Client: The target is the cyanophage baseplate Pam3 plug gp18 domain-containing protein, with this sequence: MYKIKLKSMPYQEFHFTIRDCKLRVTLRYNSIGTQWFMDVYDVKKQKVIVQGAALVVGTPILWRSPTEYYFYLTDEEQLGLDPIFMDDLDSRCVLHVGLKSEVLDEAI
The starting antibody Fv, VH then VL, is: VH: QVQLVQSGAEVKKPGSSVKVSCKASGGSLRYRLVSWVRQAPGQGLEWMGGIIQFLDKINYAQKFQGRVTITADESSAYMELSSLRSEDTAVYYCATNGRFFELWRLAYWGQGTLVTVSS VL: DIQMTQSPSTLSASVGDRVTITCRASQNIDDKLAWYQQKPGKAPNLLIYKASNLQTGVPSRFSGSGSGTEFTLTISSLQPDDLATYYCQQSYKGVTFGQGTKVEVK
Every structure and binding outcome discussed here is the output of a computational prediction model, not a laboratory measurement.

Client: Counting residues sequentially along each chain, take the mutant with two VH replacements, L55N in CDR-H2 and R99G in CDR-H3. Is its binding to the target diminished?

Consultant: Yes, the prediction is a large loss, so the starting design stays the incumbent. In the incumbent, VH Leu55 rests against the target's Leu104, and VH Arg99 forms a salt bridge with the target's Glu76. Asn55 still touches Leu104, but Gly99 has no side chain to reach Glu76 and only grazes the target's Tyr72. A hydrogen bond from VH Tyr31 to the target's Arg64 also goes. Losing the charge pairing probably hurts, though the two replacements aren't separated here.

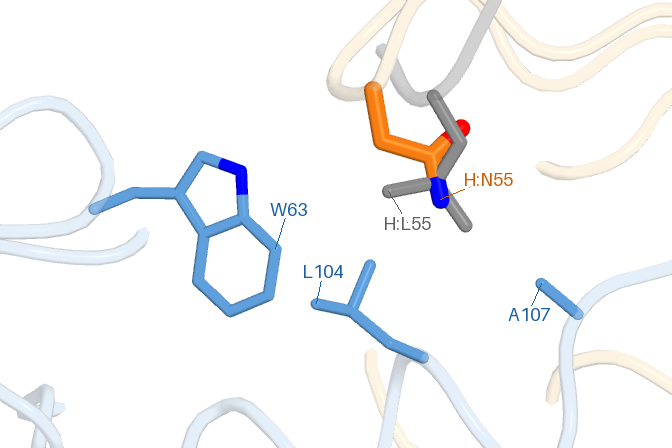
Close-up of L55N in VH, with the old side chain in gray, the new one in orange and the target's Trp63, Leu104 and Ala107 in blue. In every panel, a dashed line is a polar contact in that particular model; only those that persist from model to model count as bonds in the text.

Client: Next is a VL mutant, Y92R, in CDR-L3. What is the predicted effect on complex formation?

Consultant: Complex formation is predicted to be essentially unaffected, and the incumbent stays. VL Tyr92 has no lasting contact with the target, and neither does Arg92. The replacement swaps an aromatic ring for a positive charge, but apparently too far from the target for either to matter.

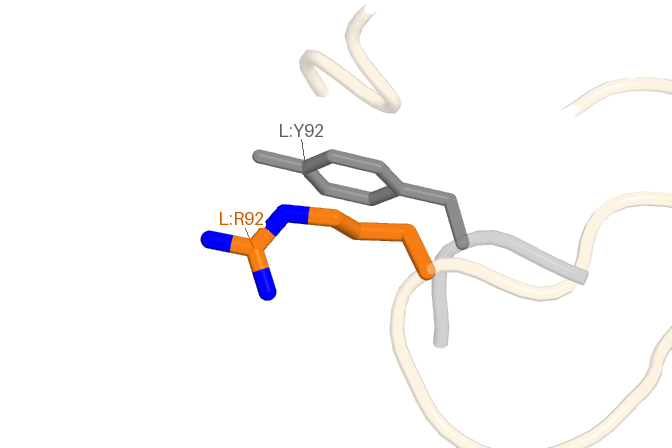
Close-up of Y92R in VL, with no target residue close enough to be drawn.

Client: This mutant carries three VH replacements: Y31F in CDR-H1, with F100A and W104Y in CDR-H3. How does it alter recognition of the target?

Consultant: Recognition is predicted to worsen greatly, so the incumbent is kept. VH Phe100 lies among the target's Pro60, Trp63, Tyr70, Tyr72 and Val103, and its backbone hydrogen-bonds to Tyr72. Ala100 touches only Tyr72. Phe31 keeps Tyr31's contacts with Thr59 and Pro60 but, lacking a hydroxyl, loses the hydrogen bond to Arg64. Tyr104 still touches Glu106, without Trp104's hydrogen bond to that residue's backbone. Alanine is probably too small to fill the space Phe100 occupied, but the three effects can't be told apart.

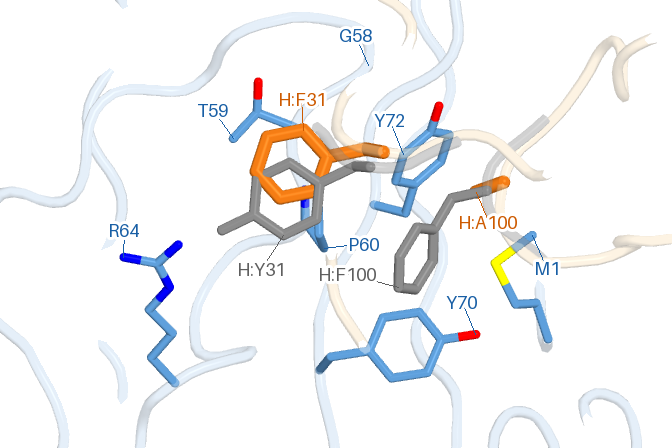
Close-up of F100A and Y31F in VH, with the target's Met1, Gly58, Thr59, Pro60, Arg64, Tyr70 and Tyr72.

Client: Another VH triple: L55V in CDR-H2, with F101E and L103I in CDR-H3. What outcome is expected relative to the incumbent?

Consultant: Likely much impaired, so nothing is carried forward. VH Phe101 sits against the target's Met1, Tyr72 and His96; Glu101 keeps Met1 and His96 but loses Tyr72. VH Leu103 touches Glu106 and Ala107 and hydrogen-bonds to Glu106 through its backbone, while Ile103 keeps only Ala107. Val55 holds on to Leu104 and adds Trp63. A new salt bridge from VL Lys32 to Glu106 doesn't rescue the mutant. One plausible cause is a charged group replacing an aromatic one at position 101, but the replacements came together.

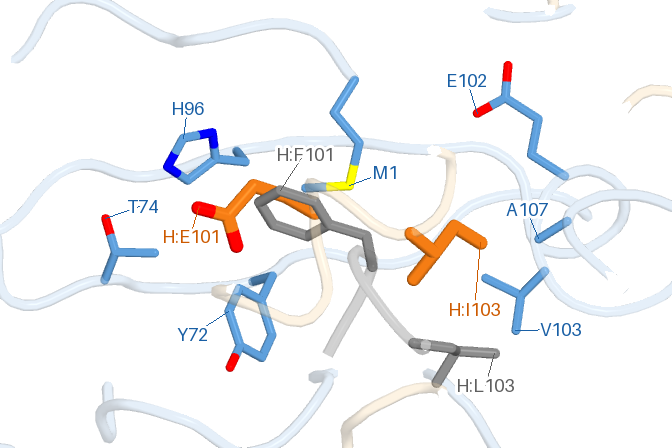
Close-up of F101E and L103I in VH, with the target's Met1, Tyr72, Thr74, His96, Glu102, Val103 and Ala107.

Client: Now a single replacement in CDR-H1 of VH, Y31E. How would you characterise its binding?

Consultant: Impaired, by prediction, and the incumbent stands. Tyr31 rests on the target's Thr59 and Pro60 and hydrogen-bonds to Arg64. Glu31 makes only slight contact with Gly58, Thr59 and Pro60. Its negative charge might have been expected to suit Arg64, yet no salt bridge appears. The likelier explanation is the loss of the tyrosine ring's contact surface, which new contacts elsewhere in CDR-H2 don't offset.

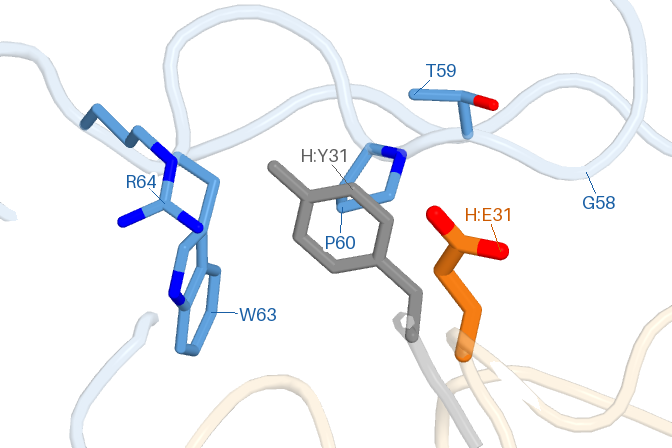
Close-up of Y31E in VH, with the target's Gly58, Thr59, Pro60, Trp63 and Arg64.

Client: Could Q53S, in CDR-H2 of VH, boost binding to the target?

Consultant: No, binding is predicted to stay about level, and the incumbent is unchanged. Neither Gln53 nor Ser53 has a steady contact with the target, so trading one polar side chain for a smaller one probably matters little. The hydrogen bond from VH Tyr31 to Arg64 disappears in this model, without a visible penalty.

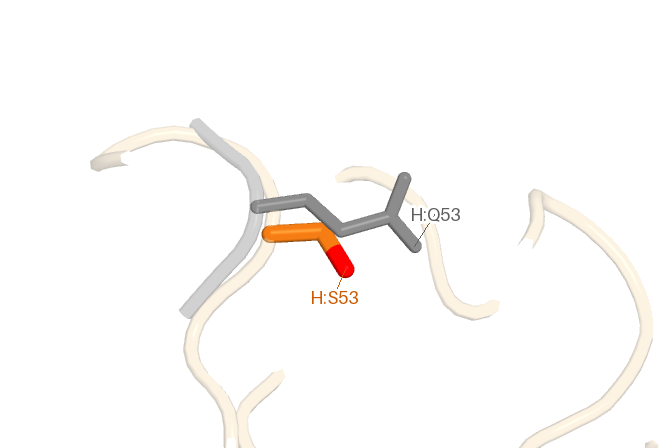
Close-up of Q53S in VH, with no target residue close enough to be drawn.

Client: Consider three replacements in CDR-H3 of VH: F100Y, L103I and Y108W. Is binding diminished in this mutant?

Consultant: Yes, it is predicted to be diminished, and the incumbent remains. Tyr100 loses all of Phe100's steady contacts, including the backbone hydrogen bond to the target's Tyr72. Ile103 keeps Leu103's contacts with Glu106 and Ala107, and Trp108 gains a firmer hold on Gln78 than Tyr108 had. VH Phe101 shifts towards Pro60 and Trp63 but gives up His96. The added hydroxyl at position 100 may suit this largely nonpolar pocket poorly, though the triple doesn't isolate it.

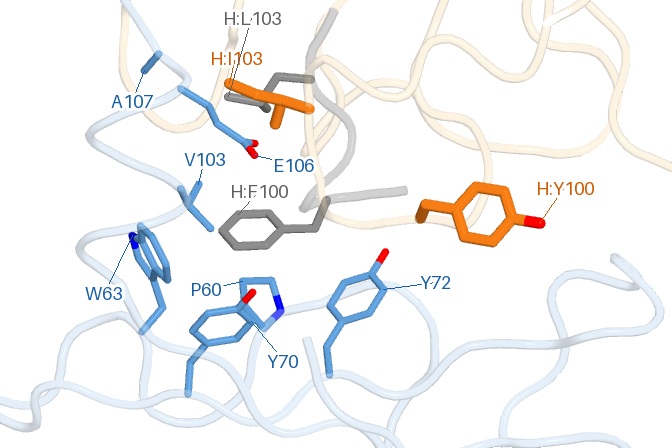
Close-up of L103I and F100Y in VH, with the target's Pro60, Trp63, Tyr70, Tyr72, Val103, Glu106 and Ala107.

Client: Take L103V alone, in CDR-H3 of VH. What does the prediction say about complex formation?

Consultant: Complex formation is predicted to be disfavoured, so Leu103 stays in the incumbent. Leu103 touches the target's Glu106 and Ala107, and its backbone hydrogen-bonds to Glu106. Val103 retains only Ala107. Valine is smaller, which may leave the chain less well held against Glu106. Because this is a single replacement, the loss can be assigned to position 103.

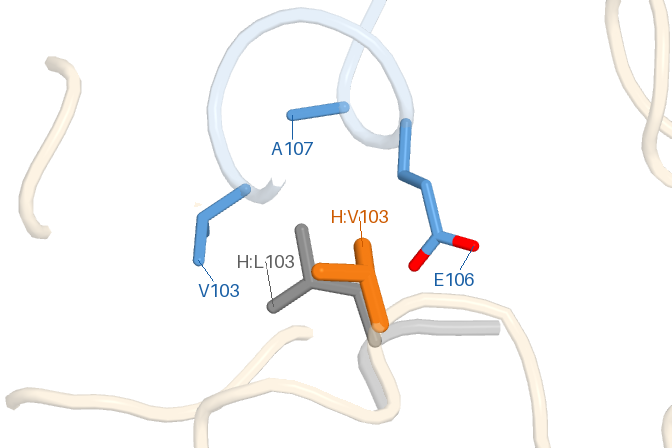
Close-up of L103V in VH, with the target's Val103, Glu106 and Ala107.

Client: How does K57P, in CDR-H2 of VH, alter recognition of the target?

Consultant: Recognition is predicted to worsen greatly, and the incumbent keeps its lysine. Lys57 lies along the target's Ala107, while Pro57 has no steady contact. Nearby, VH Phe54 loses Val103 and Tyr31 loses its hydrogen bond to Arg64, although VH Leu55 gains Trp63. Proline lacks lysine's long side chain and also stiffens the backbone, so the damage may extend beyond the one lost contact.

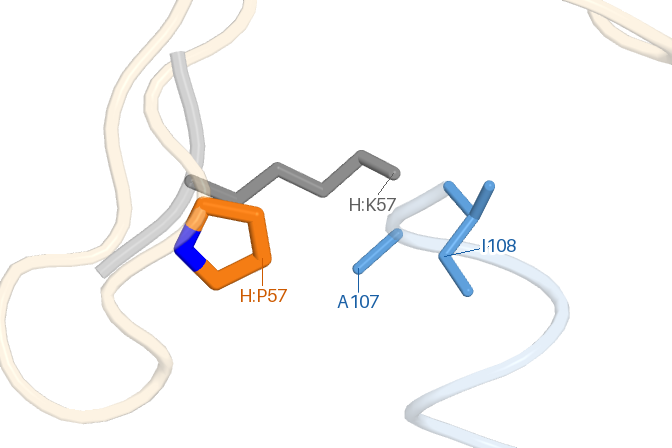
Close-up of K57P in VH, with the target's Ala107 and Ile108.

Client: Proline also goes into CDR-H2 in the VH mutant Q53P. What outcome is expected against the incumbent?

Consultant: Likely comparable, so the incumbent is retained. Position 53 has no steady target contact with either glutamine or proline. As with Q53S, the hydrogen bond between VH Tyr31 and Arg64 is lost at no apparent cost. The position seems tolerant, probably because it faces no part of the target closely.

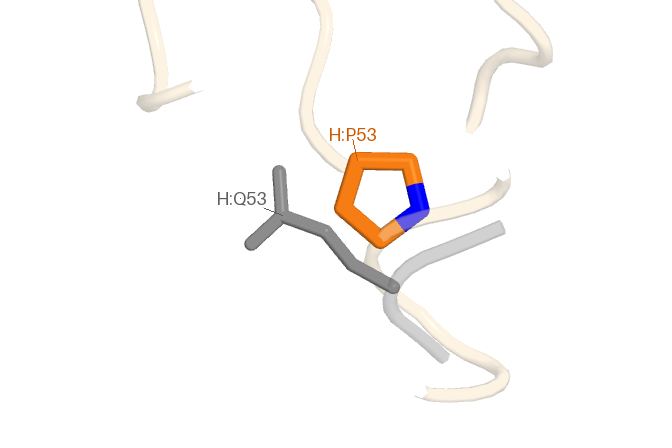
Close-up of Q53P in VH, with no target residue close enough to be drawn.

Client: This VH mutant combines F54A in CDR-H2 with L103K in CDR-H3. How would you characterise its binding?

Consultant: Greatly impaired, according to the prediction, and neither replacement is kept. Phe54 lies against the target's Trp63 and Val103, whereas Ala54 reaches nothing steadily. Lys103 forms a salt bridge with Glu106 and hydrogen-bonds to the backbone of Val103, but contact with Ala107 is gone. VH Trp104 also loses its hydrogen bond to Glu106's backbone. The gained charge pairing evidently doesn't compensate, perhaps because so much nonpolar contact is lost with Phe54. The pair leaves each share unresolved.

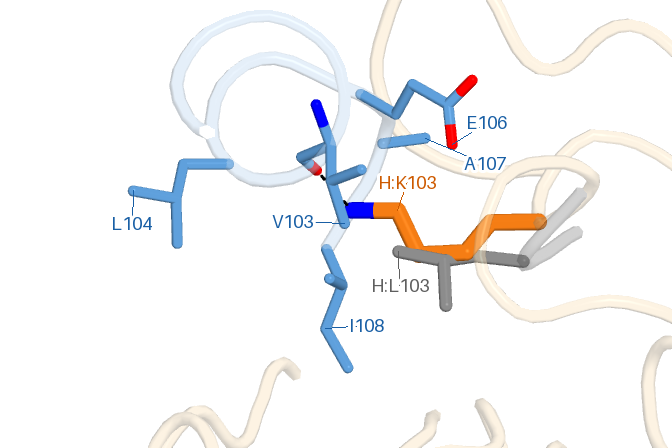
Close-up of L103K in VH, with the target's Val103, Leu104, Glu106, Ala107 and Ile108.

Client: Could a VH mutant with F54I and K57R in CDR-H2 and F101I in CDR-H3 boost binding?

Consultant: No, it is predicted to reduce binding greatly, and the incumbent stands. Before the change, Phe54 meets Trp63 and Val103, Lys57 meets Ala107, and Phe101 meets Met1, Tyr72 and His96. Afterwards the model settles on no reliable arrangement, so the new contacts can't be read. Replacing two aromatic rings with isoleucine may weaken the hold on the target, but this result can't apportion blame.

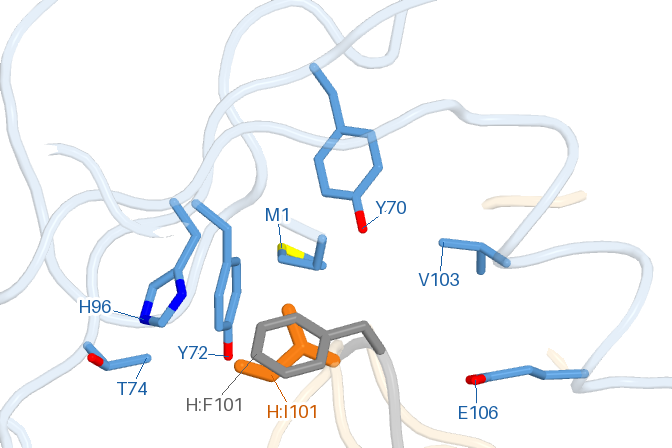
Close-up of F101I in VH, with the target's Met1, Tyr70, Tyr72, Thr74, His96, Val103 and Glu106.

Client: Turning to CDR-L3 of VL, is binding diminished in the V95P mutant?

Consultant: No, it is predicted to be enhanced, and V95P becomes part of the new incumbent. Neither Val95 nor Pro95 has a steady contact with the target, so the contacts don't explain the gain. Proline's rigidity might help hold the loop in shape, but that is only a possibility.

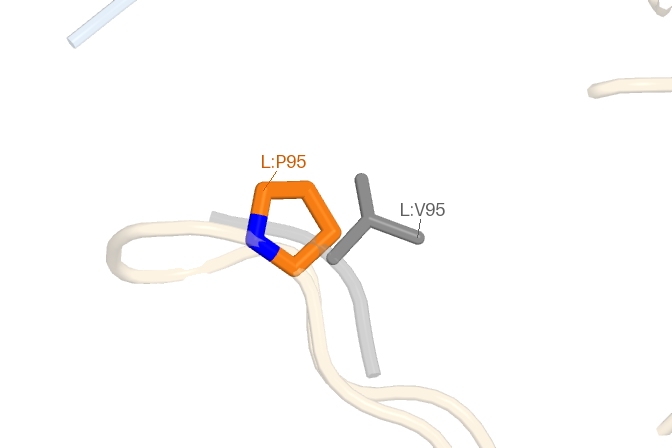
Close-up of V95P in VL, with no target residue close enough to be drawn.

Client: On that incumbent, F101I in CDR-H3 of VH is paired with T56G in CDR-L2 of VL. What is predicted for complex formation?

Consultant: Complex formation is predicted to be disfavoured, so the V95P design remains the incumbent. Ile101 keeps Met1 but loses Phe101's contacts with Tyr72 and His96. Gly56 has no side chain to replace Thr56's contact with the target's Gln78. VH Lys57 gains a hydrogen bond to Ile108's backbone, while VH Arg99 loses Thr74. Less side-chain surface at both positions is a reasonable explanation, with the shares unknown.

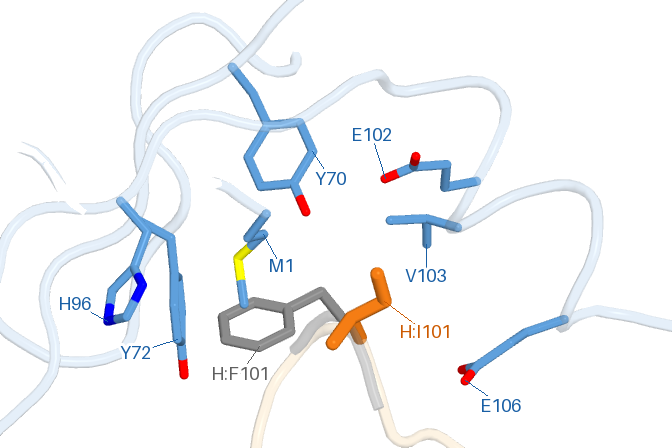
Close-up of F101I in VH, with the target's Met1, Tyr70, Tyr72, His96, Glu102, Val103 and Glu106.

Client: How does Y92Q, in CDR-L3 of VL, alter recognition?

Consultant: Recognition is predicted to be about unchanged, and the incumbent stays. Like Tyr92, Gln92 makes no steady contact with the target. VH Trp47 and Lys57 move onto Ile108, and Lys57's hydrogen bond passes from Ala107's backbone to Ile108's, with no clear net effect. Position 92 again seems too remote for its polarity to count.

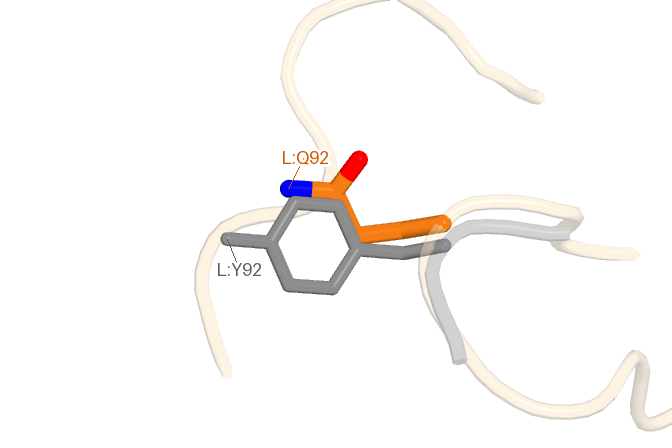
Close-up of Y92Q in VL, with no target residue close enough to be drawn.

Client: The next mutant joins F100L in CDR-H3 of VH to Q55N in CDR-L2 of VL. What outcome is expected relative to the incumbent?

Consultant: Likely improved, so both replacements join V95P in the new incumbent. Leu100 keeps Phe100's contacts with Pro60, Tyr70, Tyr72 and Val103, loses Trp63, and has a backbone hydrogen bond to Tyr72. VL position 55 has no steady target contact before or after. Leucine is nonpolar and large enough to occupy much of the pocket, which fits its being tolerated, but the contacts don't show where the gain comes from.

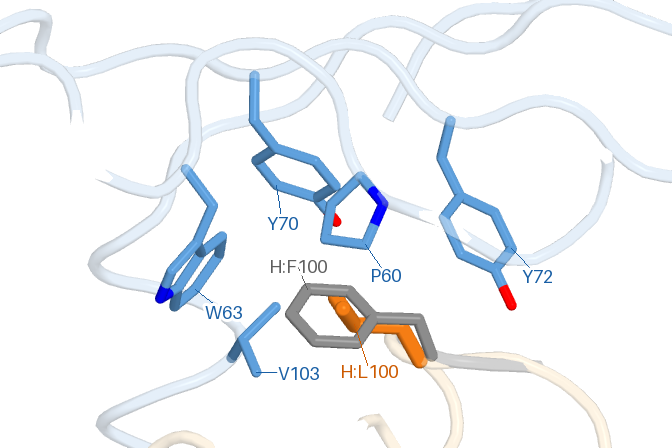
Close-up of F100L in VH, with the target's Pro60, Trp63, Tyr70, Tyr72 and Val103.

Client: Now three VH replacements on that incumbent: Y31E in CDR-H1, with R99Y and L100F in CDR-H3. How would you characterise the binding?

Consultant: Improved, by prediction, and all three are carried forward. Phe100 returns and regains Trp63 while keeping Leu100's other contacts. Tyr99 exchanges Arg99's salt bridge with Glu76 for a hydrogen bond, keeps Thr74 and adds Tyr72. Glu31 now sits against Gly58 and Thr59 and hydrogen-bonds to Thr59, though Tyr31's contact with Pro60 goes. The added aromatic surface may help, but no single replacement can take the credit. Y31E alone is predicted to be harmful in the starting design, so its effect seems to depend on its surroundings.

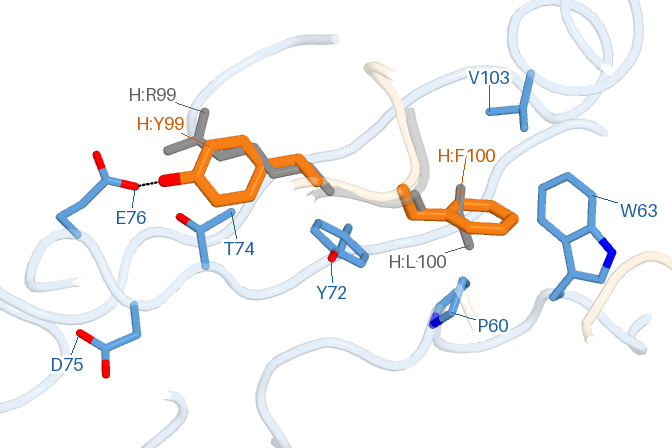
Close-up of L100F and R99Y in VH, with the target's Pro60, Trp63, Tyr72, Thr74, Asp75, Glu76 and Val103.

Client: Which design is the overall best, and how does it differ from the start?

Consultant: It is this latest incumbent, predicted to bind far better than the starting design. It carries Y31E and R99Y in VH, and Q55N and V95P in VL; VH position 100 is back to its original phenylalanine. Its sequence is: VH: QVQLVQSGAEVKKPGSSVKVSCKASGGSLRERLVSWVRQAPGQGLEWMGGIIQFLDKINYAQKFQGRVTITADESSAYMELSSLRSEDTAVYYCATNGYFFELWRLAYWGQGTLVTVSS VL: DIQMTQSPSTLSASVGDRVTITCRASQNIDDKLAWYQQKPGKAPNLLIYKASNLNTGVPSRFSGSGSGTEFTLTISSLQPDDLATYYCQQSYKGPTFGQGTKVEVK

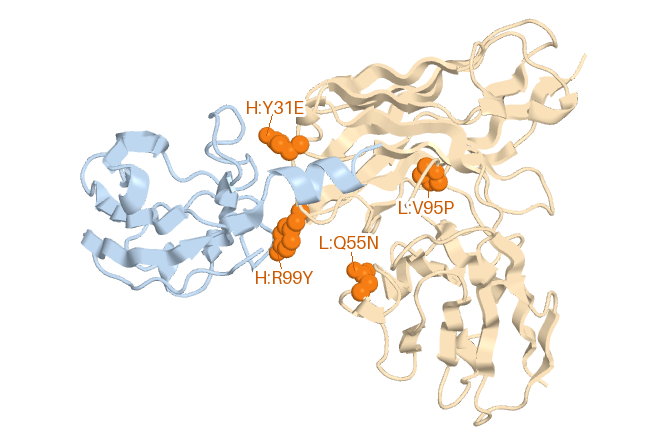
The whole final complex, with the target in pale blue, the binder in pale orange and the side chains that differ from the start as orange spheres.

Client: What, then, does this target want from a binder?

Consultant: The predictions favour a VH-led interface with a nonpolar, largely aromatic core. At VH position 100, a large nonpolar side chain suits the pocket formed by Pro60, Trp63, Tyr70, Tyr72 and Val103. Phenylalanine and leucine both appear in improved designs, while alanine and tyrosine appear only in weakened ones, always with other replacements. Phenylalanine is also the safer choice at VH 54, facing Pro60 and Trp63, and at VH 101, facing Met1, Tyr72, Thr74 and His96, although no replacement there was tested alone.

The clearest single-replacement warnings are to keep leucine at VH 103 and to avoid proline at VH 57, where lysine lies along Ala107. Near Glu76, VH 99 should offer a side chain that can pair with it: arginine does so by charge, tyrosine by a hydrogen bond. At the target's Glu106, VH Trp104 and the lysines at VL 32 and 50 make polar or charged contacts worth keeping, though neither lysine was ever varied.

VH 31 depends on context, so glutamate there is best considered together with its partners. VH 53 and VL 92 tolerate change and offer little leverage. VL V95P is worth keeping for its predicted benefit, even though the contacts don't explain it. Whether any of these designs really binds remains unknown.